Our target is a stress-response A/B barrel domain-containing protein from Dickeya, or possibly one domain of it. The site consists of beta strands and neighbouring loops, and the binder is a nanobody.

Here is the target: MLFTFKNPYNWSSPAALEAEEITRSHPLHISEIRGWGCGRNITDRAVAADFVVLGMFDTQQDVAAYLVHSNHQVGVEKWKAIAEWNVVDIDLNSDLSHTYGLLRSLGMAGNNCLEVVGD

And here is our starting design: QVQLQESGGGLVQAGGSLRLSCTASGRTDGINRMGWFRQAPGKDREFVAAIAWDDGGTDNAGSVKGRFTISRDNAKNTVYLQMNSLKPEDTAVYYCAALVRDPGLPWFIETYWGQGTQVTVSS

Structure prediction before any mutation:
């Protein structure tokens, strides 16, 4: 997922810090999450989003359960107030040669669904 | 890369106590957090409690606050769940979880699970 702040929000906003903390804590509360990474944008490029989230799941059913999970929905409501976002969901099994090799180095095996941020 | 073994489950009367243990083995140097989830029959797996491996900060589900206490022994790679004032609704399979930083990508967290231990609280 890629998040872009709405005006006047930025990383100095208390609401942005709260949304980030909730999102970073999702793996503690959502058992369907198998892998999780987050990061703030570090450049000032005009096309750059402000925050990225990378989630890994075993099945599409686990993604569906994550999407409706109450802990995830708290994060959605916090981000909805301050940002717009885009998402892509990919099947790591259909993209095996290069992406799987990288994510296998992460210790992730089997059938996985990955939220990959697209531009 | 990380294996988790739970112990300490069993049958207990309402109002009683149990202590669960979970020991991590394998590549344990990347452990960020450990904790407990539970799954009652016909329900989804739910968060119970977690402890941060670095500073010992704890987080507990509202339904168990004041009754359950999570603790750790970093030297033994072990997390404990002290369950007091047990209720029939606490009956579930309890799963240990570990959030572990990938050694190649330390910004990425992977979740490992134990096989679960049954806790049954009779009325």
């Amino acid at each position: 997922m890629l998040f872009t702040f709405k005006n006047p929000y930025n990383w100095s906003s208390p609401a942005a810090l709260e949304a980030e903390e909730i999102t970073r804590s999702h793996p503690l509360h959502i058992s369907e999450i198998r892998g999780w990474g987050c990061g703030r944008n570090i450049t000032d490029r005009a096309v750059a989003a402000d925050f990225v989230v990378l989630g890994m799941f075993d099945t599409q059913q686990d993604v569906a359960a994550y999407l409706v999970h109450s802990n995830h929905q708290v994060g959605v409501e916090k981000w909805k107030a301050i940002a717009e976002w885009n998402v892509v969901d990919i099947d790591l099994n259909s993209d095996l040669s290069h992406t799987y090799g990288l994510l296998r180095s992460l210790g992730m095996a089997g059938n996985n669904c990955l939220e990959v941020v697209g531009d | 890369q990380v294996q988790l073994q739970e112990s300490g489950g069993g049958l207990v009367q309402a109002g009683g106590s149990l202590r669960l243990s979970c020991t991590a083995s394998g590549r344990t140097d990347g452990i960020n957090r450990m904790g407990w989830f539970r799954q009652a029959p016909g329900k989804d797996r739910e968060f119970v409690a977690a402890i941060a491996w670095d500073d010992g900060g704890t987080d507990n589900a509202g339904s168990v606050k004041g009754r359950f206490t999570i603790s750790r022994d970093n030297a033994k790679n072990t997390v404990y769940l002290q369950m007091n004032s047990l209720k029939p609704e606490d009956t579930a399979v309890y799963y240990c979880a570990a959030l572990v930083r990938d050694p190649g990508l330390p910004w990425f967290i992977e979740t490992y699970w134990g096989q679960g231990t049954q806790v049954t609280v009779s009325s």

Every structure and change in binding we discuss comes from computation, with nothing measured. Numbering runs sequentially along each chain and follows no antibody scheme.

At the start, the binder's CDR3 pairs backbone to backbone with target Arg34 and Trp36. CDR1, CDR2 and the framework meet the target's loop from Leu28 to Ser31.

## Mutant 1: L105F+I109F

We begin in CDR3, where Leu105 has no steady partner and Ile109 makes a backbone hydrogen bond with target Trp36. For predicted binding, L105F+I109F is likely a wash, so we keep the starting design. Phe105 reaches target Met108 to no evident benefit, and Phe109 preserves the backbone bond.

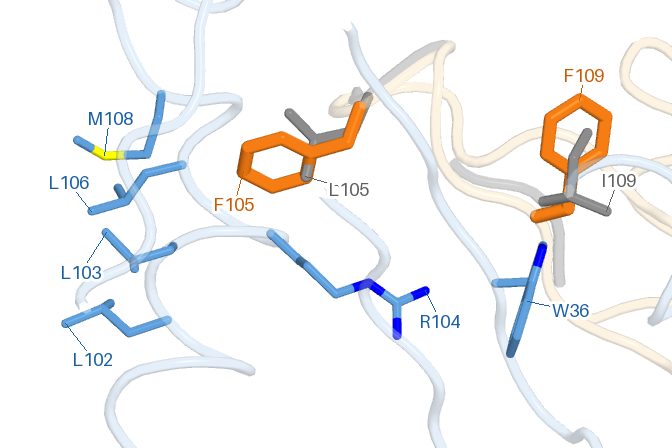
L105F+I109F near target Trp36 and Met108, with old side chains gray, new ones orange and target residues blue. Dashes in these pictures mark polar contacts in a single prediction; the discussion ignores those that don't recur across predictions.

## Mutant 2: R33W+E110W

Arg33 in CDR1 rests on target Leu28, while Glu110 in CDR3 grazes target Arg34 and Gly35. Versus the best design so far, this mutant is predicted to be the weaker binder. It has no reliable pose, so crowding by either tryptophan is only a guess.

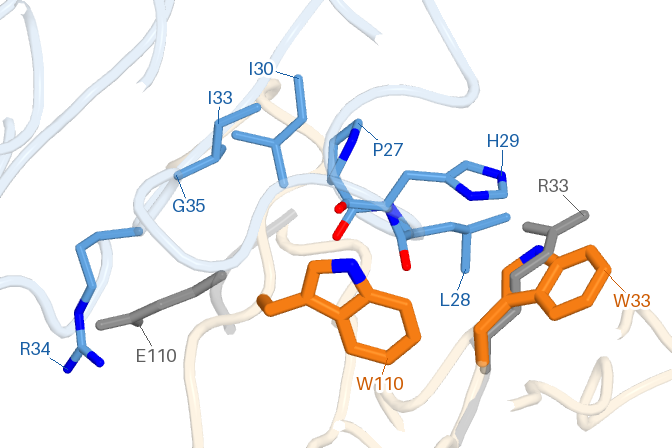
R33W+E110W laid onto the earlier design's pose, near target Leu28, Arg34 and Gly35.

## Mutant 3: D59S+F108W+T111E

Asp59 in CDR2 hydrogen-bonds to target His29. In CDR3, Phe108 covers target Gly35, Trp36, Leu54 and Met56, and Thr111 bonds to the target backbone at Ile33 and Arg34. The mutant's modelled grip is looser than before. Its placement is uncertain, and with three contacting residues changed, we cannot single out a culprit.

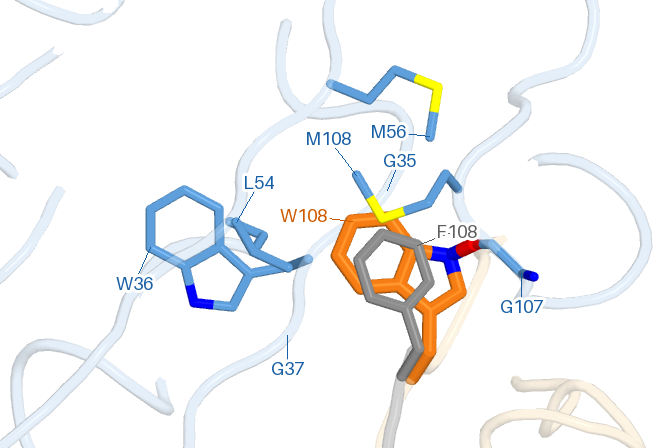
The F108W swap among target Gly35, Trp36, Leu54 and Met56.

## Mutant 4: D102P+I109F

Asp102 in CDR3 brushes target Leu106 and Gly107, and Ile109 pairs with target Trp36. The prediction is that D102P+I109F weakens binding. No trustworthy pose emerges. Since I109F was tolerated alongside L105F, I suspect proline constrains the loop, though that swap is never tested alone.

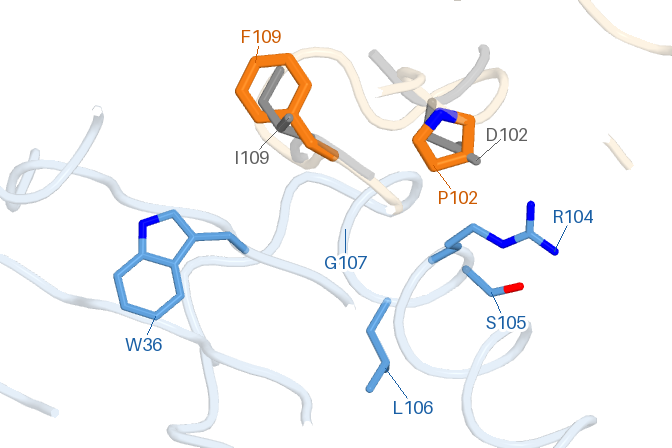
D102P+I109F with target Trp36, Leu106 and Gly107.

## Mutant 5: L99R

Leu99 in CDR3 sits against target Pro27 and Leu28. Relative to the best design so far, L99R is expected to make a poorer binder. The new contacts are uncertain, but a long, charged side chain plausibly suits this nonpolar patch badly.

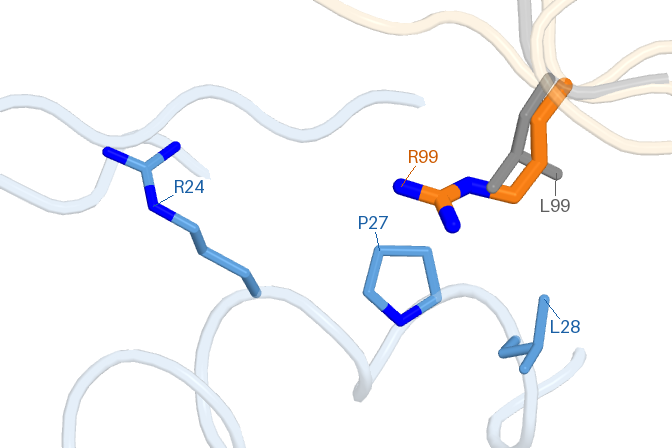
L99R near target Arg24, Pro27 and Leu28.

## Mutant 6: W107Y

Next we change Trp107, which lies in CDR3 over target Gly37 and Leu54. What follows for computed binding is impairment. We get no dependable pose, but tyrosine is smaller and more polar, and may cover the surface beside that glycine less well.

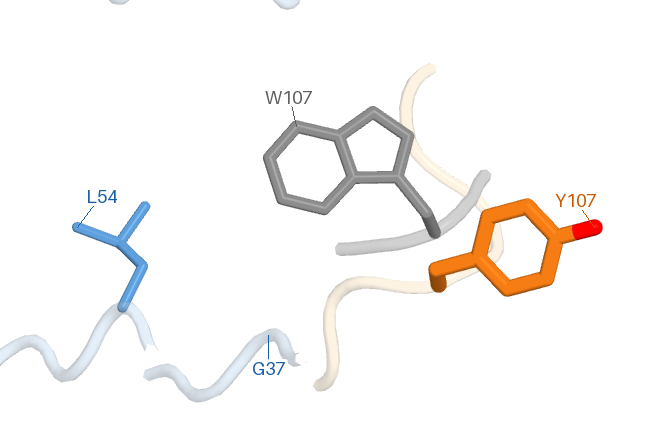
W107Y beside target Gly37 and Leu54.

## Mutant 7: Y112Q

Tyr112, at the end of CDR3, makes no lasting contact with the target. Y112Q is predicted to be roughly a wash, and we stay with the starting design. Glutamine finds no steady partner either, which probably explains the indifference.

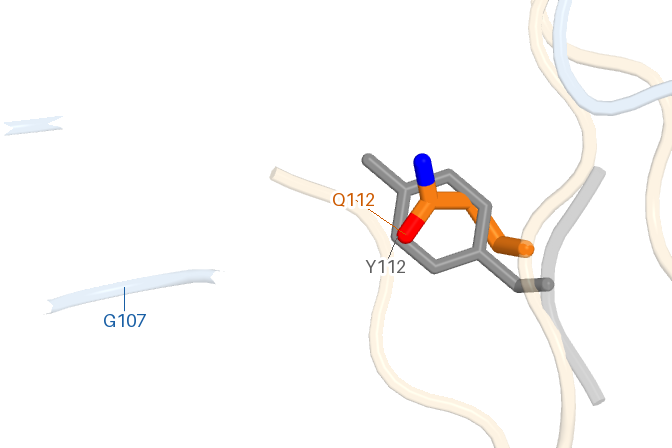
Y112Q, shown with target Gly107.

## Mutant 8: D102V+W107F+F108D

Here CDR3 changes at the lightly engaged Asp102 and at Trp107 and Phe108, both of which contact target Leu54. Against the best design so far, we expect this mutant to be the weaker binder. It cannot be placed with confidence. Shrinking one aromatic and replacing the other with a charge likely costs nonpolar packing, although the three effects are entangled.

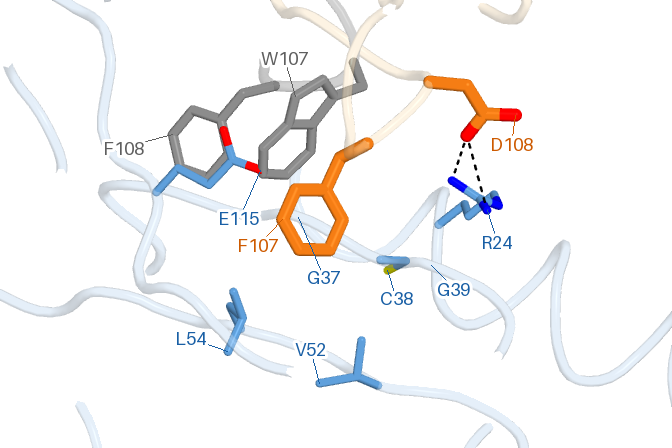
W107F+F108D near target Gly37, Cys38 and Leu54.

## Mutant 9: E110M

We return to Glu110, which only skims target Arg34 and Gly35. The E110M mutant's predicted grip is tighter than before, and we carry it forward. Met110 packs against target Arg34, and binder Trp107 gains contact with target Cys38. A flexible, nonpolar side chain may lie along arginine's hydrocarbon stem better than glutamate does, despite giving up the opposite charge.

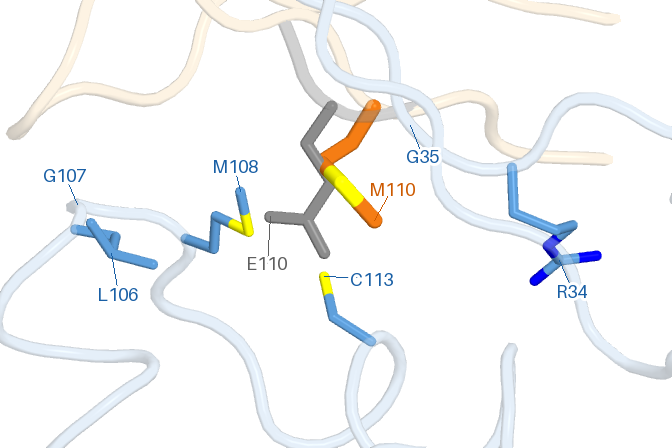
E110M with target Arg34, Gly35 and Met108.

## Mutant 10: I109P

Next door, Ile109 holds target Trp36 through its backbone. The expectation is that I109P weakens binding severely. There is no convincing pose to inspect, but proline lacks an amide hydrogen and restricts the backbone, so it probably disrupts the strand pairing that phenylalanine could preserve.

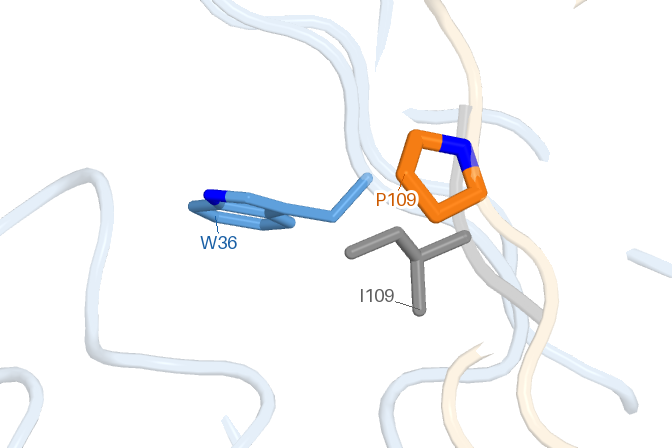
I109P opposite target Trp36.

## Mutant 11: A50N+D102L

Ala50 in CDR2 hardly reaches target Leu28, and Asp102 just brushes target Gly107. Relative to the best design so far, A50N+D102L makes a better binder in the model, so both swaps stay. Leu102 settles on target Met108, binder Gln1 picks up target Gly107, and Asn50 still only grazes target Leu28. The new nonpolar contact is a tempting explanation, but neither swap is isolated.

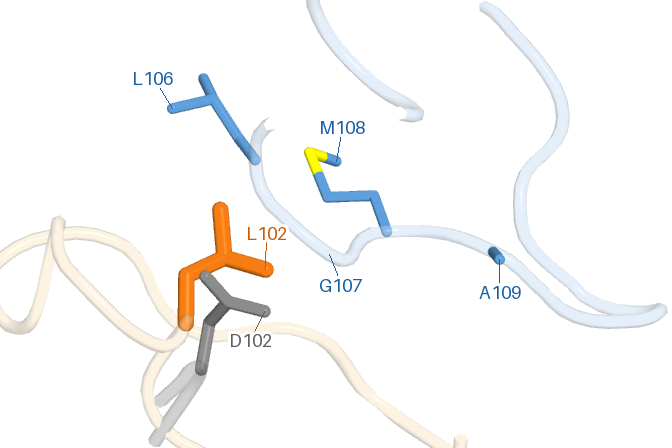
The D102L swap near target Leu106, Gly107 and Met108.

## Mutant 12: L99A

Now we shorten Leu99, which touches target Pro27 and Leu28. What follows for predicted binding is enhancement, and we keep L99A. Ala99 retains only target Leu28, against which binder Phe37 and Asn50 now also pack, while binder Thr111 loses its packing on target Arg34. Perhaps a small residue lets the target loop nestle closer, which would also fit arginine's poor showing here.

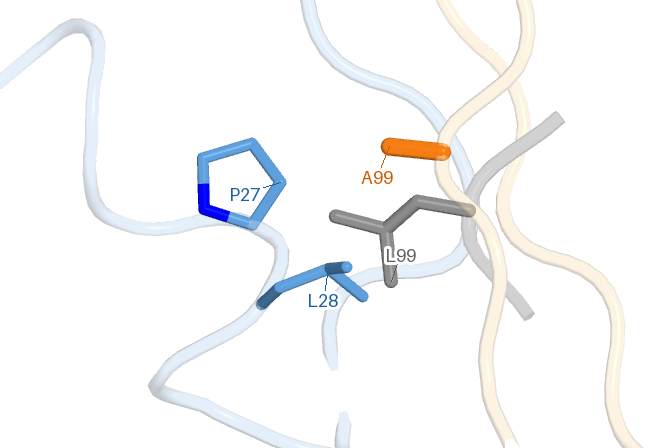
L99A beside target Pro27 and Leu28.

## Mutant 13: R33K+I109V+T111I

Arg33 leans on target Leu28. Ile109 touches target Pro27 and pairs with Trp36, and Thr111 bonds to the target backbone at Ile33 and Arg34. By the predictions, R33K+I109V+T111I is likely an improvement, and all three swaps go forward.

Lys33 still meets target Leu28, and Val109 keeps its bond and packing with target Trp36. Ile111 gives up the bond to target Ile33 but packs against Leu28, Ile33 and Arg34, with backbone pairing intact. Meanwhile, binder Met110 loses target Arg34. Isoleucine's added packing may outweigh these losses, though the credit belongs to the set.

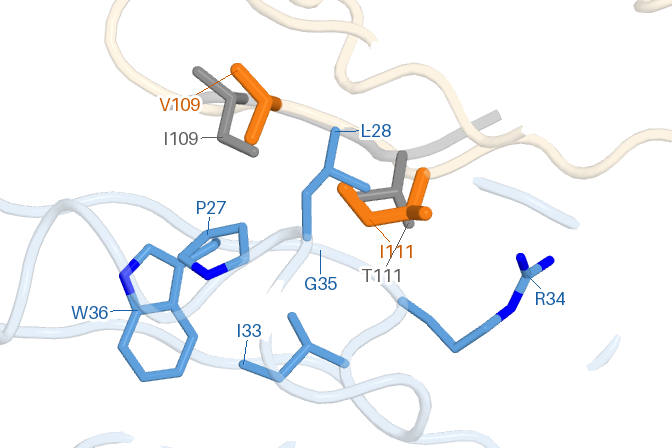
I109V+T111I with target Leu28, Ile33, Arg34 and Trp36.

## Mutant 14: F108G

Binder Phe108 now spans target Gly35, Trp36, Gly37, Leu54, Met56 and Met108. Versus the best design so far, F108G is computed to be the weaker binder. Glycine scarcely reaches target Trp36 and Gly37. Binder Met110 regains target Arg34, but that apparently cannot make up for the missing ring.

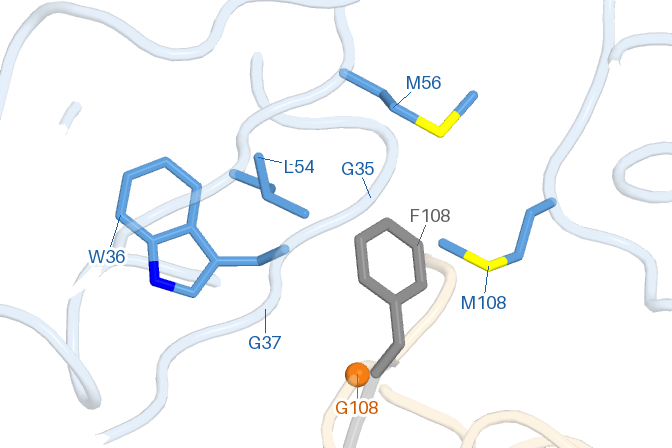
F108G among target Trp36, Gly37, Leu54, Met56 and Met108.

## Mutant 15: N50D

Asn50 in CDR2 by now hydrogen-bonds to the backbone of target Leu28. With N50D, the modelled grip is looser than before. Asp50 still touches that leucine, but the bond is gone. The likely reason is that asparagine can donate a hydrogen bond to a backbone carbonyl, and charged aspartate cannot.

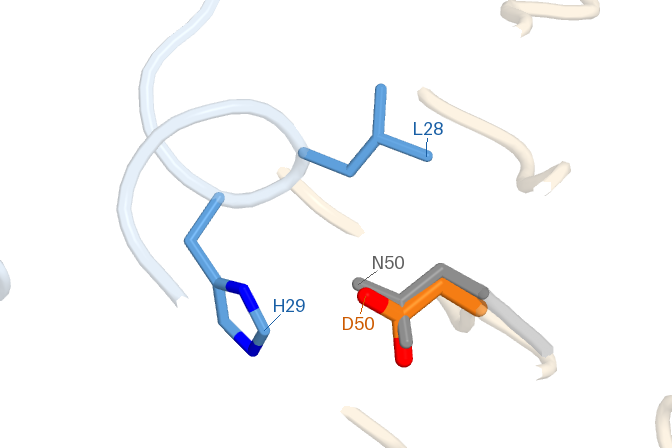
N50D near target Leu28 and His29.

## What this target wants

The best design overall carries R33K+A50N+L99A+D102L+I109V+E110M+T111I. It is predicted to bind far better than the start, with a confidently modelled interface.

Here is its sequence: QVQLQESGGGLVQAGGSLRLSCTASGRTDGINKMGWFRQAPGKDREFVANIAWDDGGTDNAGSVKGRFTISRDNAKNTVYLQMNSLKPEDTAVYYCAAAVRLPGLPWFVMIYWGQGTQVTVSS

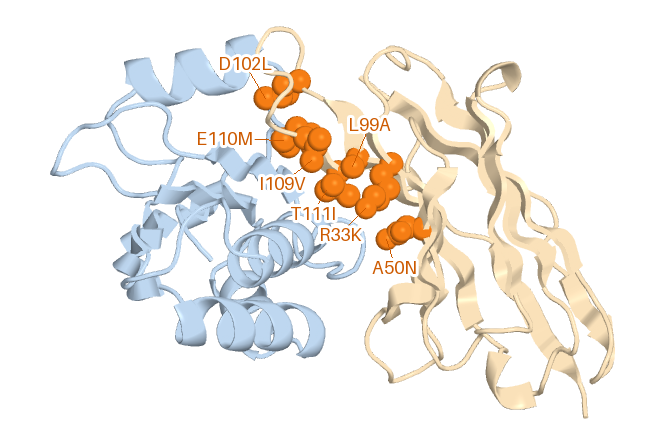
The final complex, with the target pale blue, the binder pale orange and side chains that differ from the start as orange spheres.

The predictions favor a CDR3 that pairs its backbone with target Trp36 and Arg34, here through Val109 and Ile111. They favor large aromatics, Trp107 and Phe108, over the target's strand glycines and Leu54. Nonpolar side chains extend that patch: binder Leu102 meets target Met108, and binder Met110 ends up against target Met56 and Met108.

Around target Leu28, the preference is for a small residue at binder position 99 and a hydrogen-bond donor at 50, with Lys33 alongside. Binder Asp59 bonds to target His29, and framework residues Phe37, Arg45, Phe47 and Trp113 support the same loop, though none of these five is tested alone.

Above all, the predictions argue against proline at binder position 109. They also disfavor arginine at 99, aspartate at 50, tyrosine at 107 and removing the ring at 108.